# Designing a minibinder against tryptophan 2,3-dioxygenase

The binder covers a mostly helical surface of tryptophan 2,3-dioxygenase from Acidobacteriota, where aromatic and aliphatic side chains lie among charged ones, next to a loop. All structures and outcomes here come from computer models, and none has been checked by experiment.

Target sequence: MSSEYGINPPLSYNKYLKVRELLELQETLSEPTSHDELLFIVIHQTYELWFKQVLHEVDATVKWLGEGRTFRLITACGQ

The starting minibinder, 81 residues long: MSVFTDDEERLVRALLRGLKASGIIDARLAAEHFPKVARIDPETGYVVAFILPDGREIPVDDDIDPRFRDLYRILPEVLRE

Predicted starting complex, target first:
């Protein structure tokens, strides 16, 4: 139970994350449906999402370094 | 050959190693899976298609974001470490 006042979150966890829509994206092609095809799809979609997150972090780091922050990286390495 | 600069590629690899070491991505499952299903161009090292469980080959699109194309190549390398 949240005790925080003044927060105006999305309607619910499932609506915020679009869980229903997300779980509709796994469309198998095999006929009859291969038991392992859903696992194939879930593995690949999971890695695509993590690639998106990795690139988000790369983009943030490149932007930060492009703003003249290279000194902090040198300092972190033991300057 | 890579669309990442050398520094970007080092960062990508560090982030993927972190995901592997933390257990956020299942490195054992992925290391068994990807070599079985990925068709790799031997000249470039890029994944050009994936093989579905029923044997159907599904090509990687020619016009995907080139950073994703490099990630398809880099991920198996990190998983093998």
């Amino acid at each position: 139970m949240s005790s925080e006042y003044g927060i105006n979150p999305p309607l619910s966890y499932n609506k915020y994350l679009k869980v229903r829509e997300l779980l509709e994206l796994q469309e198998t092609l095999s006929e009859p449906t291969s038991h392992d095809e859903l696992l194939f799809i879930v593995i690949h979609q999971t890695y695509e999402l993590w690639f998106k997150q990795v690139l988000h972090e790369v983009d943030a780091t490149v932007k930060w370094l492009g703003e003249g922050r290279t000194f902090r990286l040198i300092t972190a390495c033991g300057q | 050959m890579s669309v990442f600069t050398d520094d970007e590629e080092r960062l990508v690899r560090a982030l993927l190693r972190g995901l592997k070491a933390s257990g956020i991505i299942d490195a054992r499952l992925a290391a068994e899976h990807f070599p079985k299903v990925a068709r790799i161009d031997p000249e470039t090292g890029y994944v050009v298609a994936f093989i579905l469980p029923d044997g159907r080959e599904i090509p990687v699109d020619d016009d995907i974001d080139p950073r994703f194309r490099d990630l398809y190549r880099i991920l198996p390398e990190v998983l093998r470490e």

Each mutant changes the binder and is compared with the parent sequence, meaning the best design up to that point.

## Mutant 1

What is the effect of changing isoleucine 24 to leucine and glutamate 57 to proline?

Result: The mutant ranks better and becomes the parent sequence. Loop residue 24 rests on the target's Trp50 before and after, while strand residue 57 has no lasting target contact in either form. Leucine may fit the indole ring better, or proline may stiffen the binder, but the contacts do not settle it.

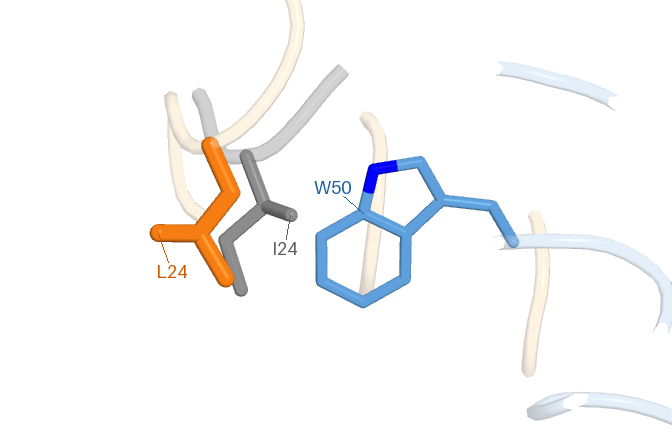
Isoleucine 24 to leucine beside the target's Trp50, with the old side chain gray, the new one orange and target residues blue. Each close-up shows one of several predicted models, with close polar atoms joined by dashes; the text goes by what most predictions agree on, which may be fewer bonds.

## Mutant 2

How does the binder fare with leucine 29 to glutamate and leucine 75 to lysine?

Result: It ranks far worse, and the changes are dropped. No reliable binding arrangement emerges. In the parent sequence, Leu29 in helix 2 meets the target's Ile43, and Leu75 in helix 3 meets its Tyr47 and Phe51. Either new charge could be costly against these largely nonpolar partners.

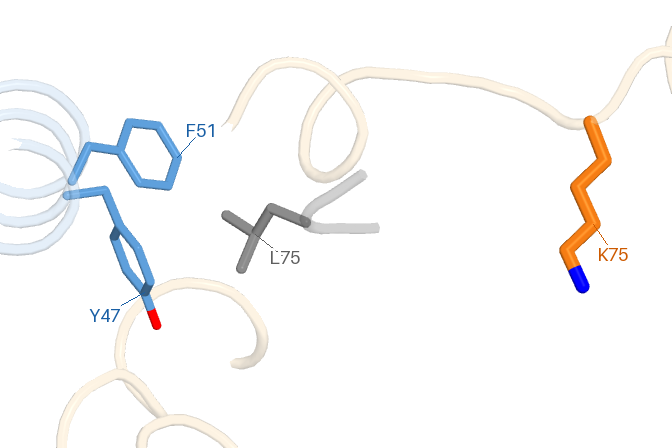
Leucine 75 to lysine, overlaid on the parent pose, with the target's Tyr47 and Phe51.

## Mutant 3

What follows from phenylalanine 4 to asparagine and leucine 24 to tryptophan?

Result: The ranking is about level, so the parent sequence stays. Loop residue 4 gives up the target's Leu55, while Trp24 still lies against its Trp50. The binder's Val3 and Leu15 gain contacts with the target's Val62 and Val58, respectively, perhaps making up the loss.

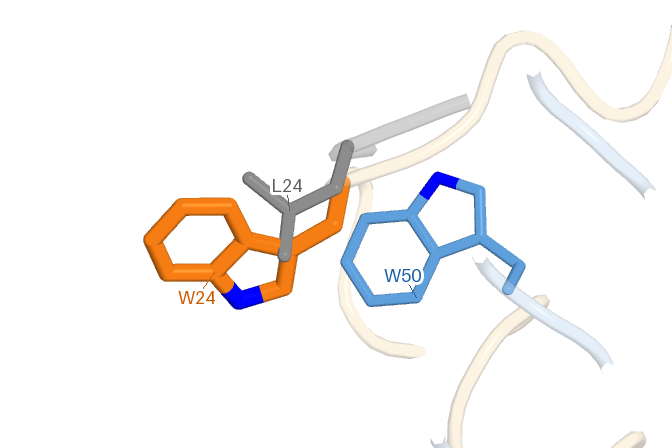
Leucine 24 to tryptophan beside the target's Trp50.

## Mutant 4

What happens with arginine 56 to leucine and leucine 71 to asparagine?

Result: The pair is expected to hurt badly and is discarded. The model cannot place this binder with confidence. Its original Arg56, on strand 3, only grazes the target's Leu29, whereas Leu71 in helix 3 sits against the target's Phe51 and Leu55. A polar amide on that oily patch is the likelier cause.

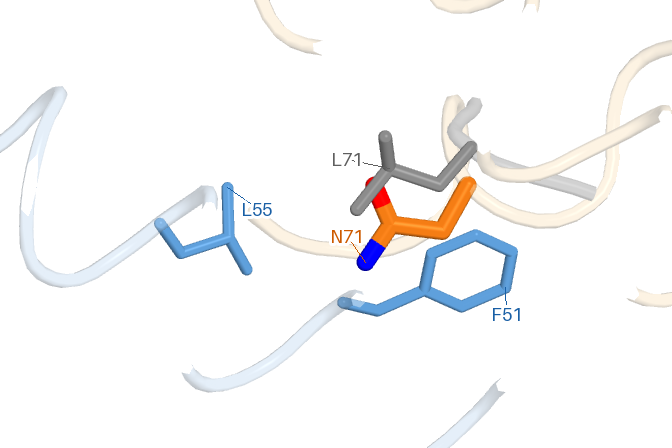
Leucine 71 to asparagine, overlaid on the parent pose, with the target's Phe51 and Leu55.

## Mutant 5

How do leucine 24 to glutamine and arginine 67 to isoleucine affect the complex?

Result: They are predicted to destabilize it greatly and are not kept. Isoleucine in helix 3 retains the target's Leu55 and reaches its Phe71, but cannot form arginine's salt bridge to its Asp59. Gln24 still touches the target's Trp50, yet the binder's Ile25 loses that ring and Tyr47. The binder's Asp7 also approaches the target's Glu67, a potentially repulsive pairing.

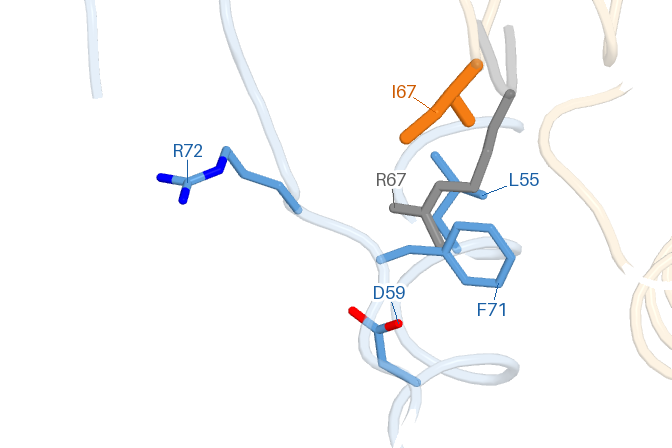
Arginine 67 to isoleucine with the target's Leu55, Asp59, Phe71 and Arg72.

## Mutant 6

Where does a binder with leucine 19 to tryptophan and histidine 33 to isoleucine rank?

Result: It ranks far below the parent sequence, which stands. His33 in helix 2 nestles among the target's Phe40, Ile43 and His44 and hydrogen-bonds to His44; isoleucine merely brushes Ile43. Trp19 in helix 1 adds the target's Tyr47 to its Trp50 contact, but the binder's Ile25 loses Trp50. Crowding and the missing hydrogen bond may both contribute.

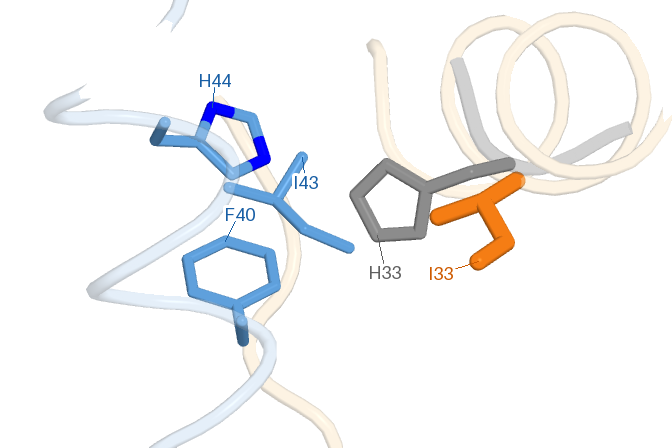
Histidine 33 to isoleucine with the target's Phe40, Ile43 and His44.

## Mutant 7

What comes of leucine 19 to isoleucine and isoleucine 51 to phenylalanine?

Result: Little difference is predicted, and neither change is adopted. Ile19 offers the target's Trp50 a hydrocarbon side chain of the same size as before. Residue 51, on strand 2, only skims the target's Phe40 in either form.

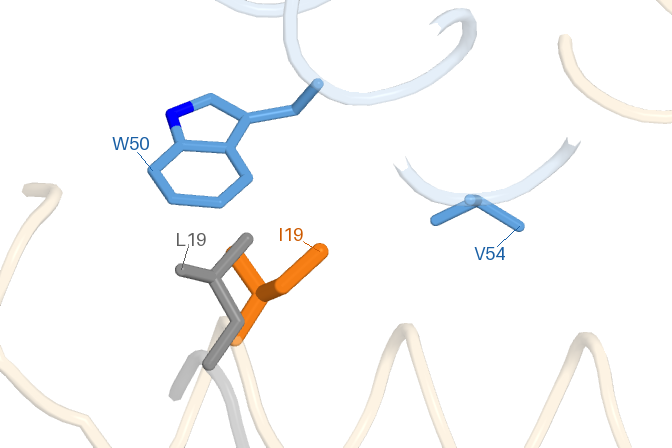
Leucine 19 to isoleucine near the target's Trp50 and Val54.

## Mutant 8

What do glutamate 8 to aspartate and valine 37 to phenylalanine do?

Result: Together they are expected to hurt, so both are set aside. The shorter acid in helix 1 touches the target's Val58 instead of Val62. Phe37 in helix 2 keeps the target's Phe40, but the binder's Phe34 loses the target's Ile43, possibly because the added bulk displaces the helix.

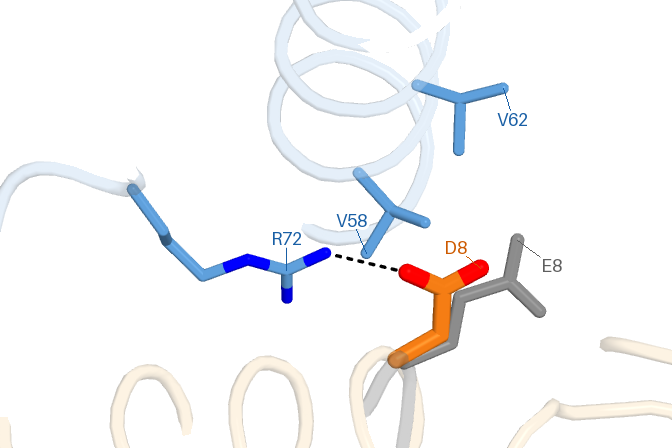
Glutamate 8 to aspartate, with the old binder overlaid on the new pose, near the target's Val58, Val62 and Arg72.

## Mutant 9

How does the complex respond to leucine 52 to isoleucine and leucine 71 to lysine?

Result: Severe destabilization is predicted, and the parent sequence is retained. The mutant has no dependable docked position. Leu52 on strand 2 normally contacts the target's Leu29 and Phe40, and isoleucine at least preserves its chemistry. Lys71 would bring charge to the target's Phe51 and Leu55, making it the stronger suspect.

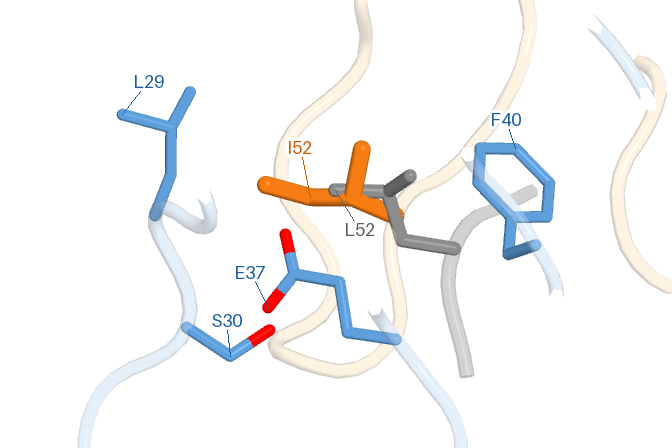
Leucine 52 to isoleucine with the target's Leu29, Ser30, Glu37 and Phe40.

## Mutant 10

What is the outcome of isoleucine 51 to glutamine and leucine 71 to methionine?

Result: This mutant ranks worse and goes no further. Gln51 remains marginal to the target's Phe40. Met71 holds the target's Phe51 but trades Leu55 for Val54, and the binder's His33 loses its packing and hydrogen bond with the target's His44. Hydrophobicity alone may not be enough at position 71, though the glutamine could share the blame.

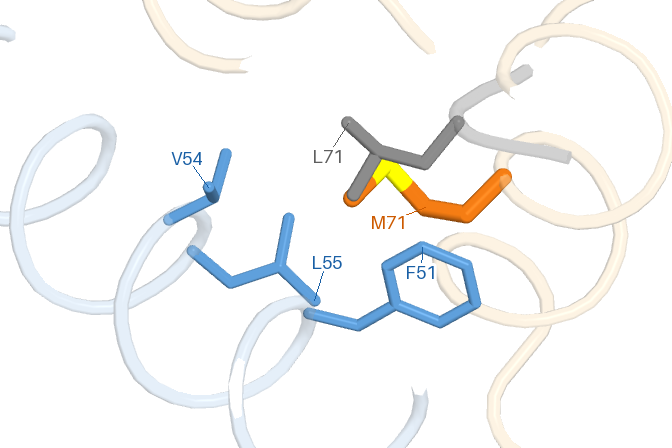
Leucine 71 to methionine with the target's Phe51, Val54 and Leu55.

## Mutant 11

What happens with aspartate 26 to glutamate and leucine 75 to methionine?

Result: The effect is expected to be about neutral, leaving the parent sequence in place. Loop residue 26 goes from brushing the target's Tyr47 to a backbone hydrogen bond with it. Met75 preserves leucine's contacts with the target's Tyr47 and Phe51, suggesting that a flexible nonpolar chain also suits these rings.

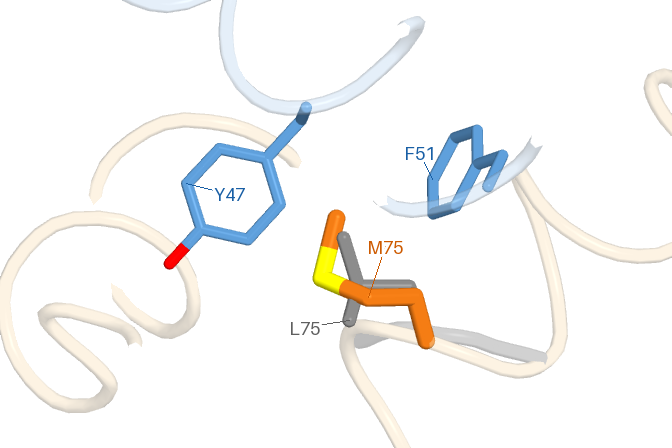
Leucine 75 to methionine, with the old binder overlaid on the new pose, beside the target's Tyr47 and Phe51.

## Mutant 12

How do proline 53 to tyrosine and aspartate 54 to serine compare with the parent sequence?

Result: They rank about equally and are not carried forward. In this binder loop, Tyr53 keeps the target's Asp36 and Phe40 but loses Glu37, while Ser54 lets go of the target's Ser30. The lost contacts appear dispensable here.

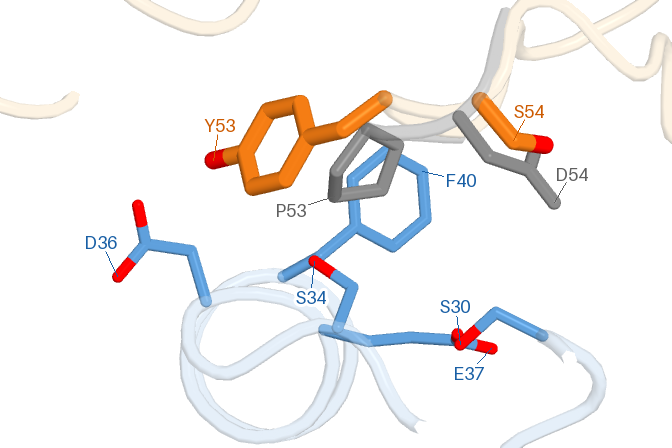
Proline 53 to tyrosine and aspartate 54 to serine near the target's Ser30, Asp36, Glu37 and Phe40.

## Mutant 13

What follows from histidine 33 to leucine and leucine 75 to alanine?

Result: A large destabilization is predicted, and the pair is rejected. The binder's placement becomes uncertain. Leu33 cannot supply histidine's side-chain hydrogen bond to the target's His44, and Ala75 is probably too short to cover its Tyr47 and Phe51. Either loss could be responsible.

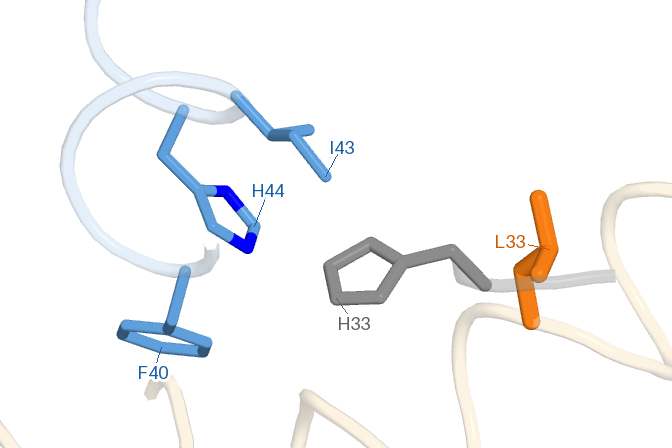
Histidine 33 to leucine with the target's Phe40, Ile43 and His44.

## Mutant 14

What is the effect of glutamate 8 to lysine and valine 37 to leucine?

Result: The changes are expected to hurt and are left behind. Lys8 reverses the charge and hardly reaches the target's Val62. Leu37 stays on the target's Phe40, but the binder's His33 loses both that ring and the target's His44. As in mutant 8, a larger residue 37 may disturb helix 2, although position 8 changes both times.

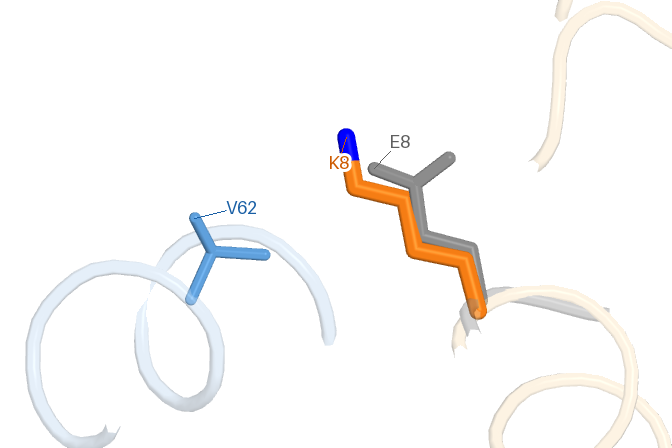
Glutamate 8 to lysine, with the old binder overlaid on the new pose, near the target's Val62.

## Mutant 15

How does the binder fare with phenylalanine 50 to serine and proline 53 to methionine?

Result: It ranks much worse, so the parent sequence holds. Ser50 on strand 2 loses the target's His44, and Met53 leaves its Asp36, Glu37 and Phe40. The binder's His33 also parts from the target's Phe40 and His44. Since tyrosine can replace Pro53, the missing ring at position 50 is a plausible cause.

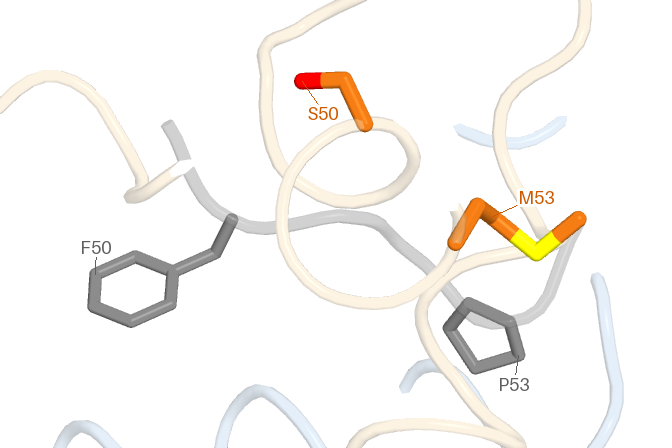
Phenylalanine 50 to serine and proline 53 to methionine, with the old binder overlaid on the new pose and no target residue near enough to draw.

## Mutant 16

What comes of phenylalanine 50 to tryptophan and isoleucine 58 to leucine?

Result: The pair is predicted to stabilize the complex and forms the new parent sequence. Trp50 of the binder keeps the contact with the target's His44, while residue 58 on strand 3 loses a faint touch on the target's Leu29. The broader ring may cover the histidine better, though neither change is tried alone.

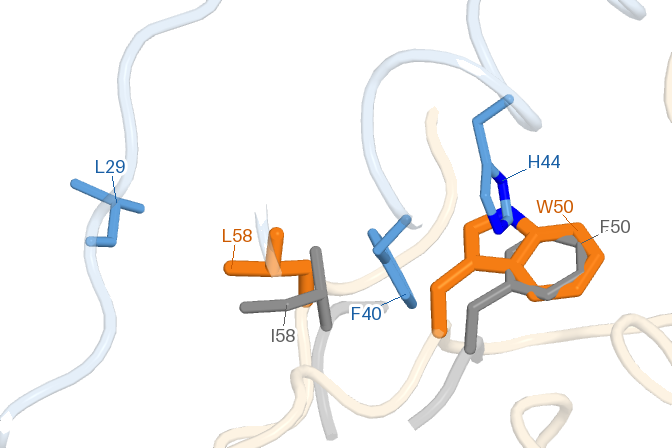
Phenylalanine 50 to tryptophan and isoleucine 58 to leucine with the target's Leu29, Phe40 and His44.

## Mutant 17

What do isoleucine 25 to tyrosine and phenylalanine 34 to valine do?

Result: They are expected to hurt considerably and are discarded. Tyr25, in a loop, keeps the target's Tyr47 but loses its Trp50. Val34 in helix 2 reaches none of phenylalanine's target partners, Ile43, His44 and Tyr47. A new backbone hydrogen bond from the binder's Ala30 to the target's Tyr47 apparently cannot offset the lost packing.

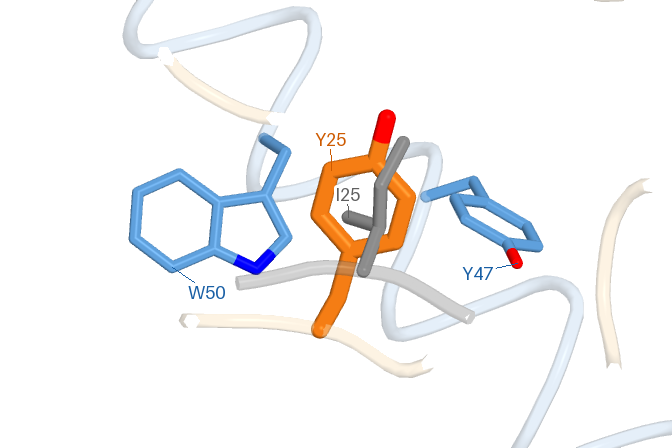
Isoleucine 25 to tyrosine with the target's Tyr47 and Trp50.

## Mutant 18

Where do valine 12 to alanine and phenylalanine 68 to tyrosine leave the design?

Result: It ranks about the same, and the parent sequence continues. Residue 12 in helix 1 stays peripheral to the target's Val58. Tyr68 in helix 3 retains the target's Phe51 and Leu55, adds Glu48, and hydrogen-bonds to the backbone of Glu48 and Lys52. These bonds may only repay the cost of taking the hydroxyl out of water.

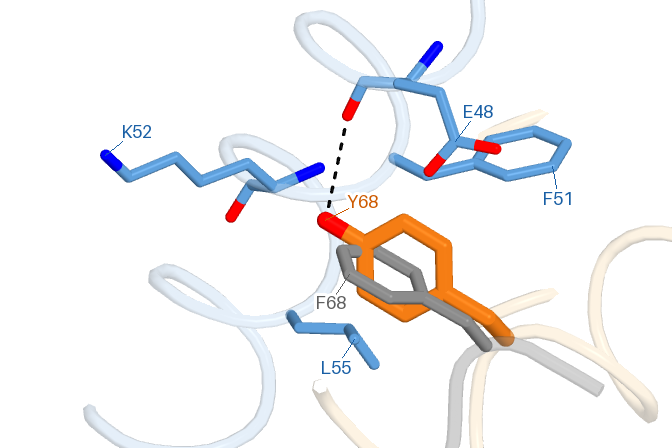
Phenylalanine 68 to tyrosine with the target's Glu48, Phe51, Lys52 and Leu55.

## Mutant 19

What happens with valine 12 to alanine and leucine 52 to methionine?

Result: No clear shift is predicted, and neither change is kept. Ala12 just grazes the target's Val58, and Met52 has only a light hold on the target's Leu29 and Phe40, where leucine sits firmly. The binder's Glu8 and Leu16 gain the target's Val58 and Phe51, respectively, which may compensate.

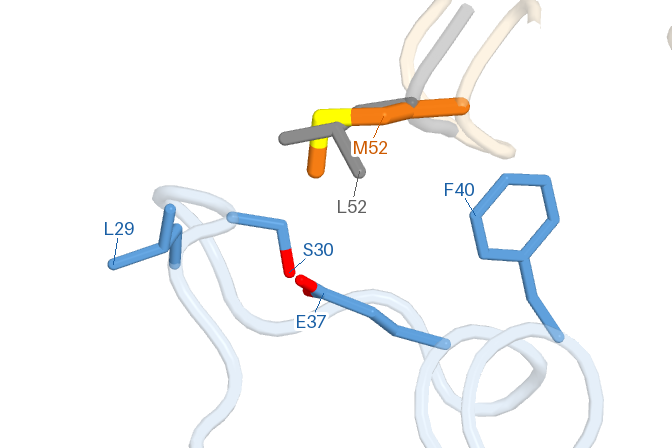
Leucine 52 to methionine with the target's Leu29, Ser30, Glu37 and Phe40.

## What this target wants from a binder

The best design overall is mutant 16, which ranks better than the start and has a confidently predicted interface. It carries isoleucine 24 to leucine, phenylalanine 50 to tryptophan, glutamate 57 to proline and isoleucine 58 to leucine.

Final sequence: MSVFTDDEERLVRALLRGLKASGLIDARLAAEHFPKVARIDPETGYVVAWILPDGRPLPVDDDIDPRFRDLYRILPEVLRE

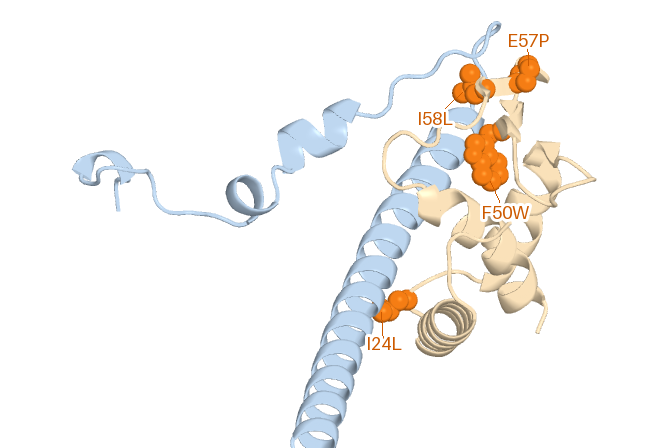
The final complex, with the target pale blue, the binder pale orange and the side chains that differ from the start as orange spheres.

Because the changes come in pairs, preferences at single positions are inferences. Around the target's Phe40, Ile43 and His44, the predictions favor the binder's hydrogen-bonding His33, aromatic rings at 34 and 50, and a small valine at 37. Over the target's Tyr47 and Trp50, they favor nonpolar side chains at binder positions 19, 24 and 25. Against its Phe51 and Leu55, they favor an aromatic residue at 68 and leucine at 71, with leucine or methionine at 75 bridging to Tyr47 and Arg67 pairing with the target's Asp59.

The predictions disfavor charged or polar replacements for the binder's Leu71, a charged or tiny residue at 75, aliphatic replacements for His33, and shrinking the rings at 34 or 50. Binder positions 4, 12 and 54 appear more forgiving.